The target is an elicitin from the Peronosporaceae: MKTFAYAAAAAVACLATQTAAYDETTVCPSSETAKLLALAADPYLSSCQTASGYTFVPPSAYPTEAQVLLMCLTSDCYSLISDLLALDPSDCVIDFGTVKINVLELADSFLPNCTALGFSA

The starting binder is a 125-residue nanobody: EVQLLESGGGEVQPGGSLRLSCAASGFTLSSYFMSWYRQAPGKQREWVSTILGTGRTVYAESVKGRFTISRDNAKNTLYLQMSSLRAEDTAVYYCAKHEVRIERDGFVIYGDAYWGQGTLVTVKP

Co-folded model of the target and the binder:
Amino acid sequence: MKTFAYAAAAAVACLATQTAAYDETTVCPSSETAKLLALAADPYLSSCQTASGYTFVPPSAYPTEAQVLLMCLTSDCYSLISDLLALDPSDCVIDFGTVKINVLELADSFLPNCTALGFSA
Amino acid sequence: EVQLLESGGGEVQPGGSLRLSCAASGFTLSSYFMSWYRQAPGKQREWVSTILGTGRTVYAESVKGRFTISRDNAKNTLYLQMSSLRAEDTAVYYCAKHEVRIERDGFVIYGDAYWGQGTLVTVKP
Repeated sequence: MKTFAYAAAAAVACLATQTAAYDETTVCPSSETAKLLALAADPYLSSCQTASGYTFVPPSAYPTEAQVLLMCLTSDCYSLISDLLALDPSDCVIDFGTVKINVLELADSFLPNCTALGFSA
Repeated sequence: EVQLLESGGGEVQPGGSLRLSCAASGFTLSSYFMSWYRQAPGKQREWVSTILGTGRTVYAESVKGRFTISRDNAKNTLYLQMSSLRAEDTAVYYCAKHEVRIERDGFVIYGDAYWGQGTLVTVKP
């Protein structure tokens, strides 16, 4: 699976912890890519990308553990992920050439990843 | 009143070592995520390392293997042990207390980070 490049980037995600599997093979229709274009105008994007060092539009990988940690520490990243979920991403992969990213998985894994890093009391 | 007081900066030769300290008052340091950041002249502030409430540590790639973040809960003090220092490590180093908590039900409490005054580290060319 091409998603294993994400695991090699520090295995930060709840790699095998999901109670539901995400589709890692079905390529999204172009309408799903347009949702990422909408994110490019999101008011929280610049601050979240700067604070975390992660590029959402376009991504080259899933976030590393360090990038996830920095997102969890950044209020604008929570707002950005909330906005991304509000776009209702589909369970499919967008092929960015060097990586396939399931945007729903990326967005859904954010709070569990923060919890796994010890953010909950 | 929350206060963070960094110290331990100074001039050092390339390859040298320094230990930075951040004395915290007004809160229990181990109850919060604590970080070191640095800012070289004319550049944006750059994350260096974070210690989690559990004691787990995470590092920027540029410092991994050379810097060690730690804390002494009895002294309520955060440390950054720096070794194999390079000219590119020259910066003002800041201690930061993060005001972000995530509850088990997904509830997030957000507040602004508190910053110390900084301590200057100069690695001679």

Residues are numbered sequentially along each chain, not by an antibody scheme. The site is largely hydrophobic: the target presents helical Ala66, Leu69, Leu70 and Leu73, with Phe119 in a loop. The binder covers it with Phe33 in CDR1, framework Trp47, Thr50, Leu52 and Val58 in CDR2, and His98, Val100 and Ile102 in CDR3. Binder Arg56 forms a salt bridge with target Glu65.

All structures and effects on binding are computed from a model of the interface, not measured. Each step is compared with the reference, the best design so far.

## Step 1: p.Tyr110His

Introduced into the starting design, p.Tyr110His produces no net change in predicted binding. This CDR3 tyrosine only grazes target Ser75, and histidine finds no lasting partner, so there seems little to lose. The reference stands.

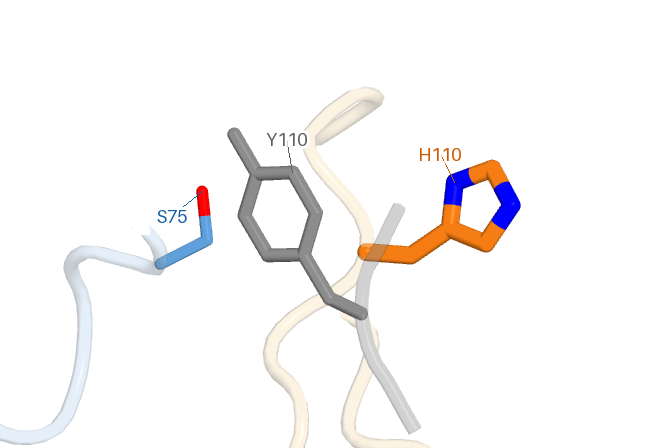
The p.Tyr110His mutation, with the old side chain gray, the new one orange and target Ser75 blue. These views use one predicted model apiece and draw its polar contacts as dashes; the discussion ignores those that don't recur across predictions.

## Step 2: p.Val100Leu

When p.Val100Leu is introduced, modelled binding is essentially unchanged. The longer leucine gives up valine's contacts with target Leu73 and Phe119, while binder Val108 reaches target Ala121, perhaps compensating. Val100 stays.

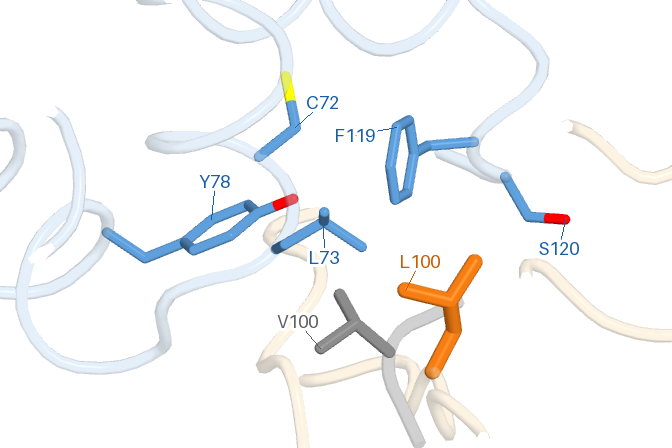
The p.Val100Leu mutation with target Leu73, Tyr78 and Phe119.

## Step 3: p.Tyr110Leu

The binder bearing p.Tyr110Leu is predicted to stick better than the reference. Where tyrosine only brushes the target, leucine nestles against its Leu73, Thr74, Ser75 and Tyr78. Binder Ile102 also gains target Ala121. Burying more nonpolar surface probably explains the gain, and this variant becomes the reference.

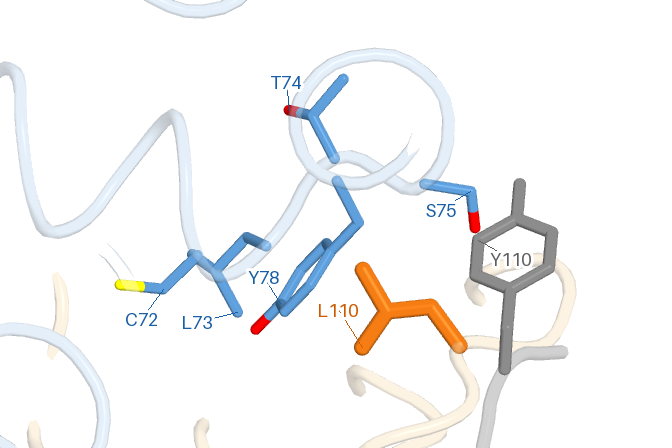
The p.Tyr110Leu mutation with target Leu73, Thr74, Ser75 and Tyr78.

## Step 4: p.Leu110Gln

The takeaway for p.Leu110Gln is that predicted binding deteriorates. Glutamine keeps none of leucine's packing, and binder Ile102 lets go of target Ala121. A polar amide is costly to remove from water and plausibly suits this patch less well. Leu110 stays.

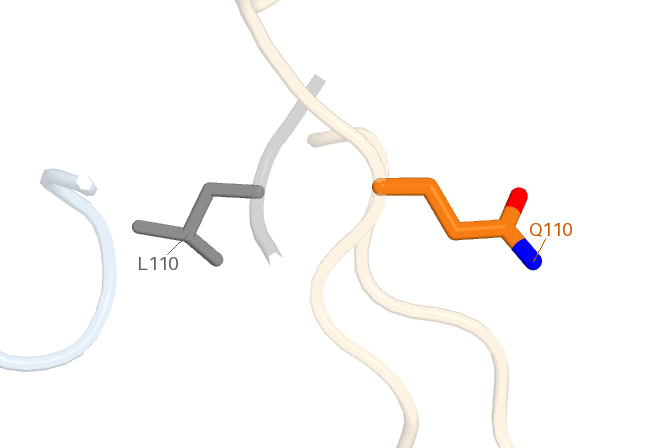
The p.Leu110Gln mutation, with the old binder overlaid on the new pose.

## Step 5: p.Gly53Arg/p.Phe107Arg/p.Leu110Tyr

In this model, p.Gly53Arg/p.Phe107Arg/p.Leu110Tyr leaves the binder far better at binding. In CDR2, Arg53 hydrogen-bonds to the backbone of target Gly118 and Ser120, where glycine has no stable contact. Binder position 107 has no steady partner before or after. Tyr110 keeps target Thr74 and Ser75 but loses Leu73 and Tyr78.

The binder also repositions. Its Val100 now meets target Leu73 and Tyr78, and its Ile102 trades packing against target Ser120 and Ala121 for a main-chain hydrogen bond with Phe119. Anchoring this target loop may drive the gain, but no single mutation can take the credit. All three are carried forward.

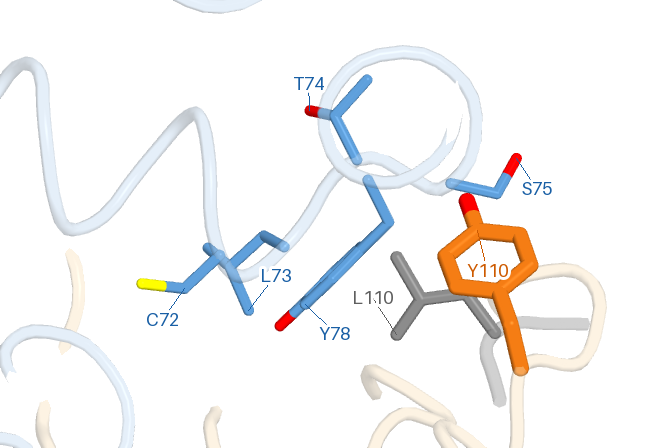
The p.Leu110Tyr mutation with target Leu73, Thr74, Ser75 and Tyr78.

## Step 6: p.His98Pro

Carrying p.His98Pro, the binder is expected to attach far less firmly. His98 rests against target Leu73, whereas the variant cannot be placed reliably, leaving no contacts to interpret. Proline restricts the backbone and lacks an amide hydrogen, so it may distort the base of CDR3. The reference is kept.

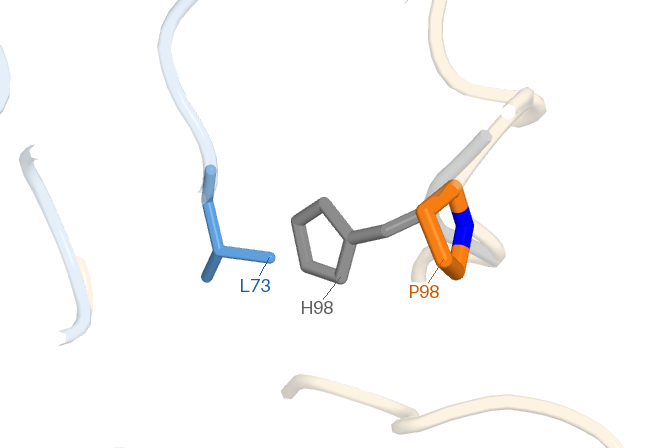
The p.His98Pro variant overlaid on the earlier pose, with target Leu73.

## Step 7: p.Val58Tyr/p.His98Val/p.Tyr110Arg

Introduced into the reference, p.Val58Tyr/p.His98Val/p.Tyr110Arg produces a large loss in predicted binding. Beforehand, Val58 touches target Ala66 and Leu69, His98 touches target Leu73, and Tyr110 touches target Thr74 and Ser75. Afterwards, no trustworthy arrangement emerges. Losing His98 is shared with step 6, but any of the three mutations could be responsible. None is kept.

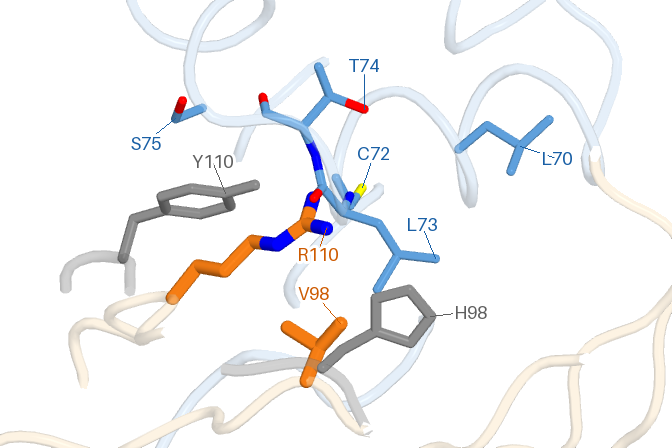
The p.His98Val/p.Tyr110Arg mutations overlaid on the earlier pose, with target Leu70, Leu73, Thr74 and Ser75.

## Step 8: p.Ile102Ala

When p.Ile102Ala is introduced, computed binding weakens. Ile102 lies against target Cys114 and Phe119 and makes main-chain hydrogen bonds with Phe119 and Ala121. Alanine holds none of these. The pose moves, and despite new contacts at binder positions 108 to 110, binder Arg53 loses target Ser120 and binder Val100 loses target Leu73 and Tyr78. Isoleucine's nonpolar bulk likely holds the backbones together, and it stays.

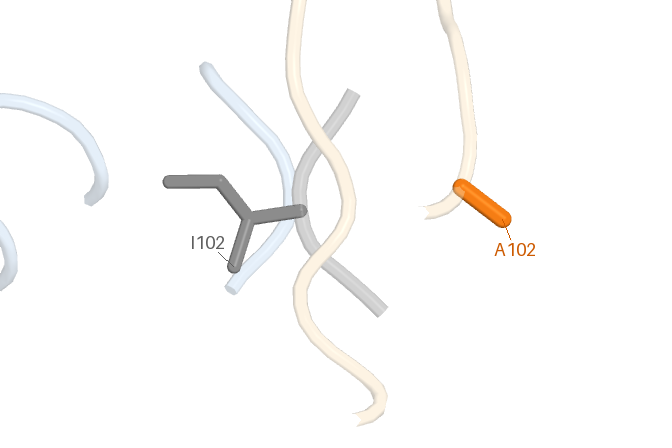
The p.Ile102Ala mutation, with the old binder overlaid on the new pose.

## Step 9: p.Ile102Arg

The binder bearing p.Ile102Arg is predicted to stick worse than the reference. Arginine also finds no stable contact, and the same Arg53 and Val100 interactions disappear as the binder moves, although its Ile109 and Tyr110 gain others. Size alone seems insufficient: the position apparently needs hydrophobic bulk. The reference stands.

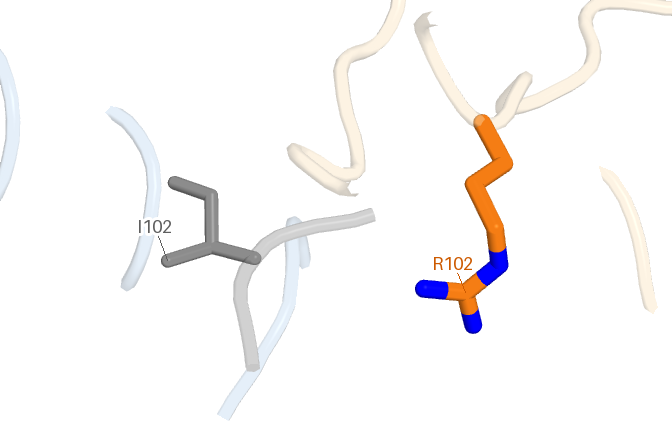
The p.Ile102Arg mutation, with the old binder overlaid on the new pose.

## Step 10: p.Phe33Ile

For p.Phe33Ile, the takeaway is that predicted binding improves. Phenylalanine touches target Leu73, Gly118 and Phe119, while isoleucine keeps only Phe119. Binder Leu52 and Val100 lose target Leu69 and Leu73 respectively, but binder Tyr110 gains target Phe4 and Leu73. The local contacts do not explain the improvement, though a smaller side chain may let CDR3 settle more favorably. This variant becomes the reference.

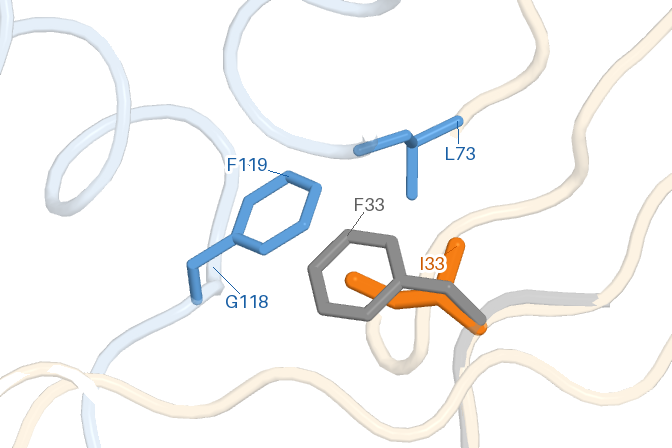
The p.Phe33Ile mutation with target Leu73, Gly118 and Phe119, the old binder overlaid on the new pose.

## Step 11: p.Ile102Arg

Modelled in the new reference, p.Ile102Arg leaves the binder far worse at binding. Isoleucine now sits against target Leu111 as well as Cys114 and Phe119, and arginine loses both this packing and the backbone bonds. As the binder shifts, its Val100 leaves target Tyr78 and Phe119, and new contacts elsewhere do not compensate. A charge again seems ill suited to this nonpolar patch, and Ile102 stays.

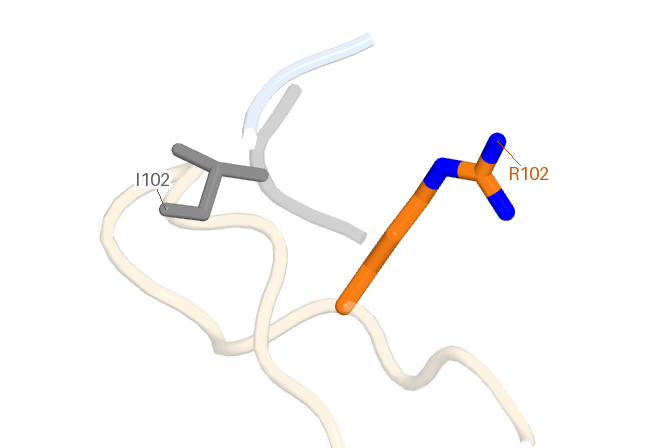
The p.Ile102Arg mutation, with the old binder superimposed on the new pose.

## Step 12: p.Glu103Ser

Carrying p.Glu103Ser, the binder is expected to attach much less firmly. Both residues merely skim target Ala121, so direct contact does not explain the loss. Further along CDR3, Arg107 loses target Thr3, and Val108 loses its packing and backbone bond with target Phe4. Glutamate may support the loop shape that reaches this target strand. It is retained.

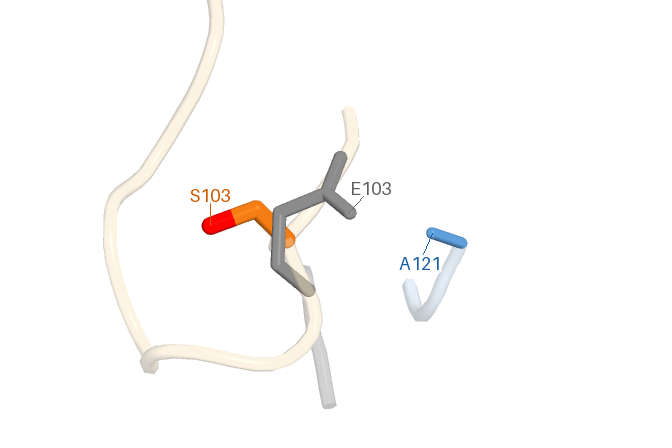
The p.Glu103Ser mutation with target Ala121.

## Step 13: p.Val108Ile

Introduced into the reference, p.Val108Ile produces a loss in predicted binding. Valine bonds to the backbone of target Phe4 and fits among Phe4, Tyr78 and Leu111, while isoleucine keeps only Tyr78. Binder Ile109 and Tyr110 also lose contacts with the target strand. The extra carbon may crowd a snug site and prevent backbone pairing. Val108 stays.

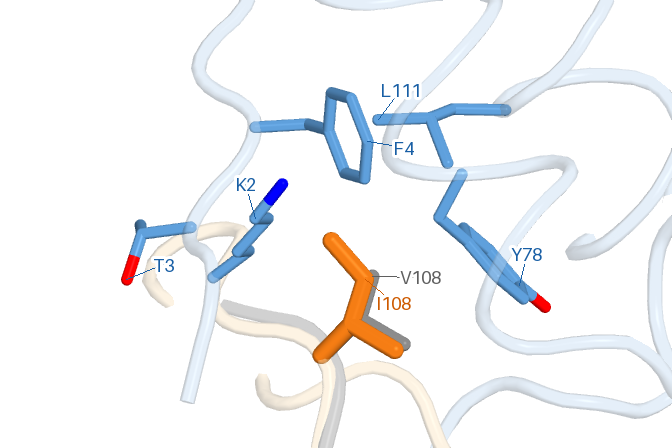
The p.Val108Ile mutation with target Lys2, Thr3, Phe4, Tyr78 and Leu111.

## Step 14: p.Tyr110Gln

When p.Tyr110Gln is introduced, modelled binding weakens. Tyrosine now lies against target Phe4, Leu73, Thr74, Ser75 and Tyr78 and hydrogen-bonds to the backbone of Lys2 and Leu73. Glutamine bonds to the target backbone at Leu73 and Ser75 but packs only against Ser75, and binder Arg107 and Val108 lose contacts with the strand. Hydrogen bonds apparently cannot replace the ring's broad surface. The reference is kept.

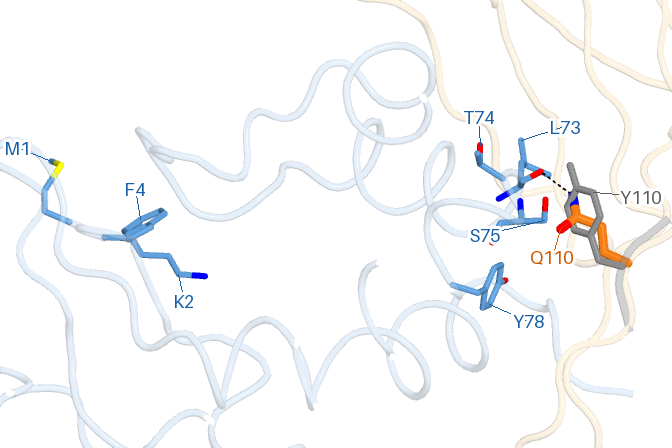
The p.Tyr110Gln mutation with target Lys2, Phe4, Leu73, Ser75 and Tyr78.

## Step 15: p.Tyr110Glu

The binder bearing p.Tyr110Glu is predicted to stick worse than the reference. Of tyrosine's target partners, glutamate retains only Ser75. Binder Val100 loses target Phe119, and binder Val108 loses its bond to target Phe4. As with glutamine, lost nonpolar packing is the likely cause. Tyr110 stays.

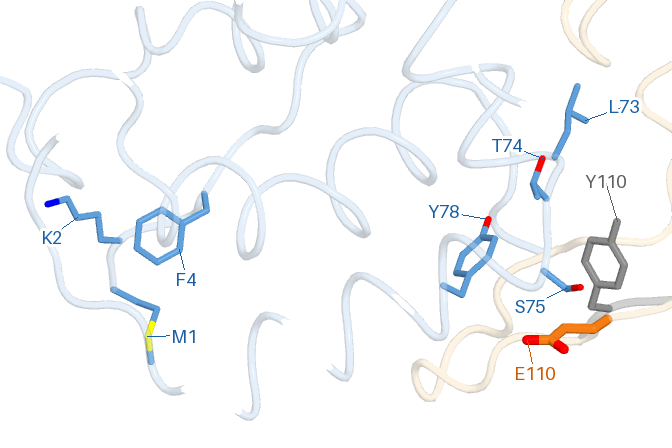
The p.Tyr110Glu mutation with target Lys2, Phe4, Leu73, Ser75 and Tyr78.

## What the target wants

The best design comes from step 10, carries p.Phe33Ile/p.Gly53Arg/p.Phe107Arg, and is predicted to bind far better than the start, with a confidently modelled interface: EVQLLESGGGEVQPGGSLRLSCAASGFTLSSYIMSWYRQAPGKQREWVSTILRTGRTVYAESVKGRFTISRDNAKNTLYLQMSSLRAEDTAVYYCAKHEVRIERDGRVIYGDAYWGQGTLVTVKP

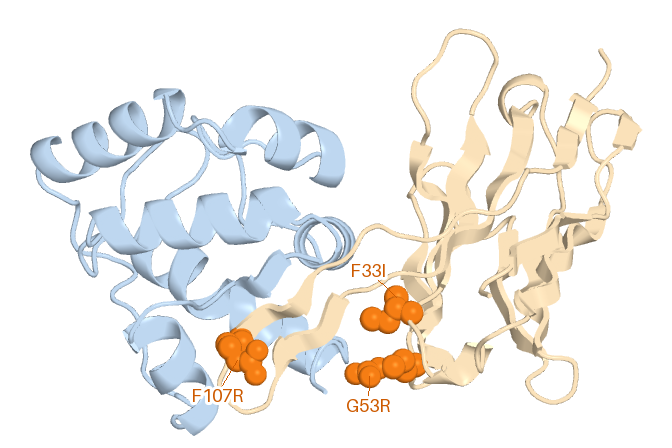
The final complex, with the target pale blue, the binder pale orange and side chains that differ from the start as orange spheres.

The predictions favor hydrophobic coverage of the target's helices, secured by backbone hydrogen bonds. Binder Trp47, Thr50, Val58 and His98 cover the target patch from Ala66 to Leu73, beside the salt bridge from binder Arg56. Binder position 33 does better with isoleucine than phenylalanine. Binder Arg53 and Arg107 reach the target's terminal loop and strand respectively, though their separate value is untested.

In CDR3, the predictions favor hydrophobic bulk at 102, glutamate at 103, compact valine at 108 and ample nonpolar surface at 110, where leucine wins in the starting pose and tyrosine serves in the final one. They argue against proline at 98, alanine or arginine at 102, serine at 103, isoleucine at 108, and glutamine or glutamate at 110.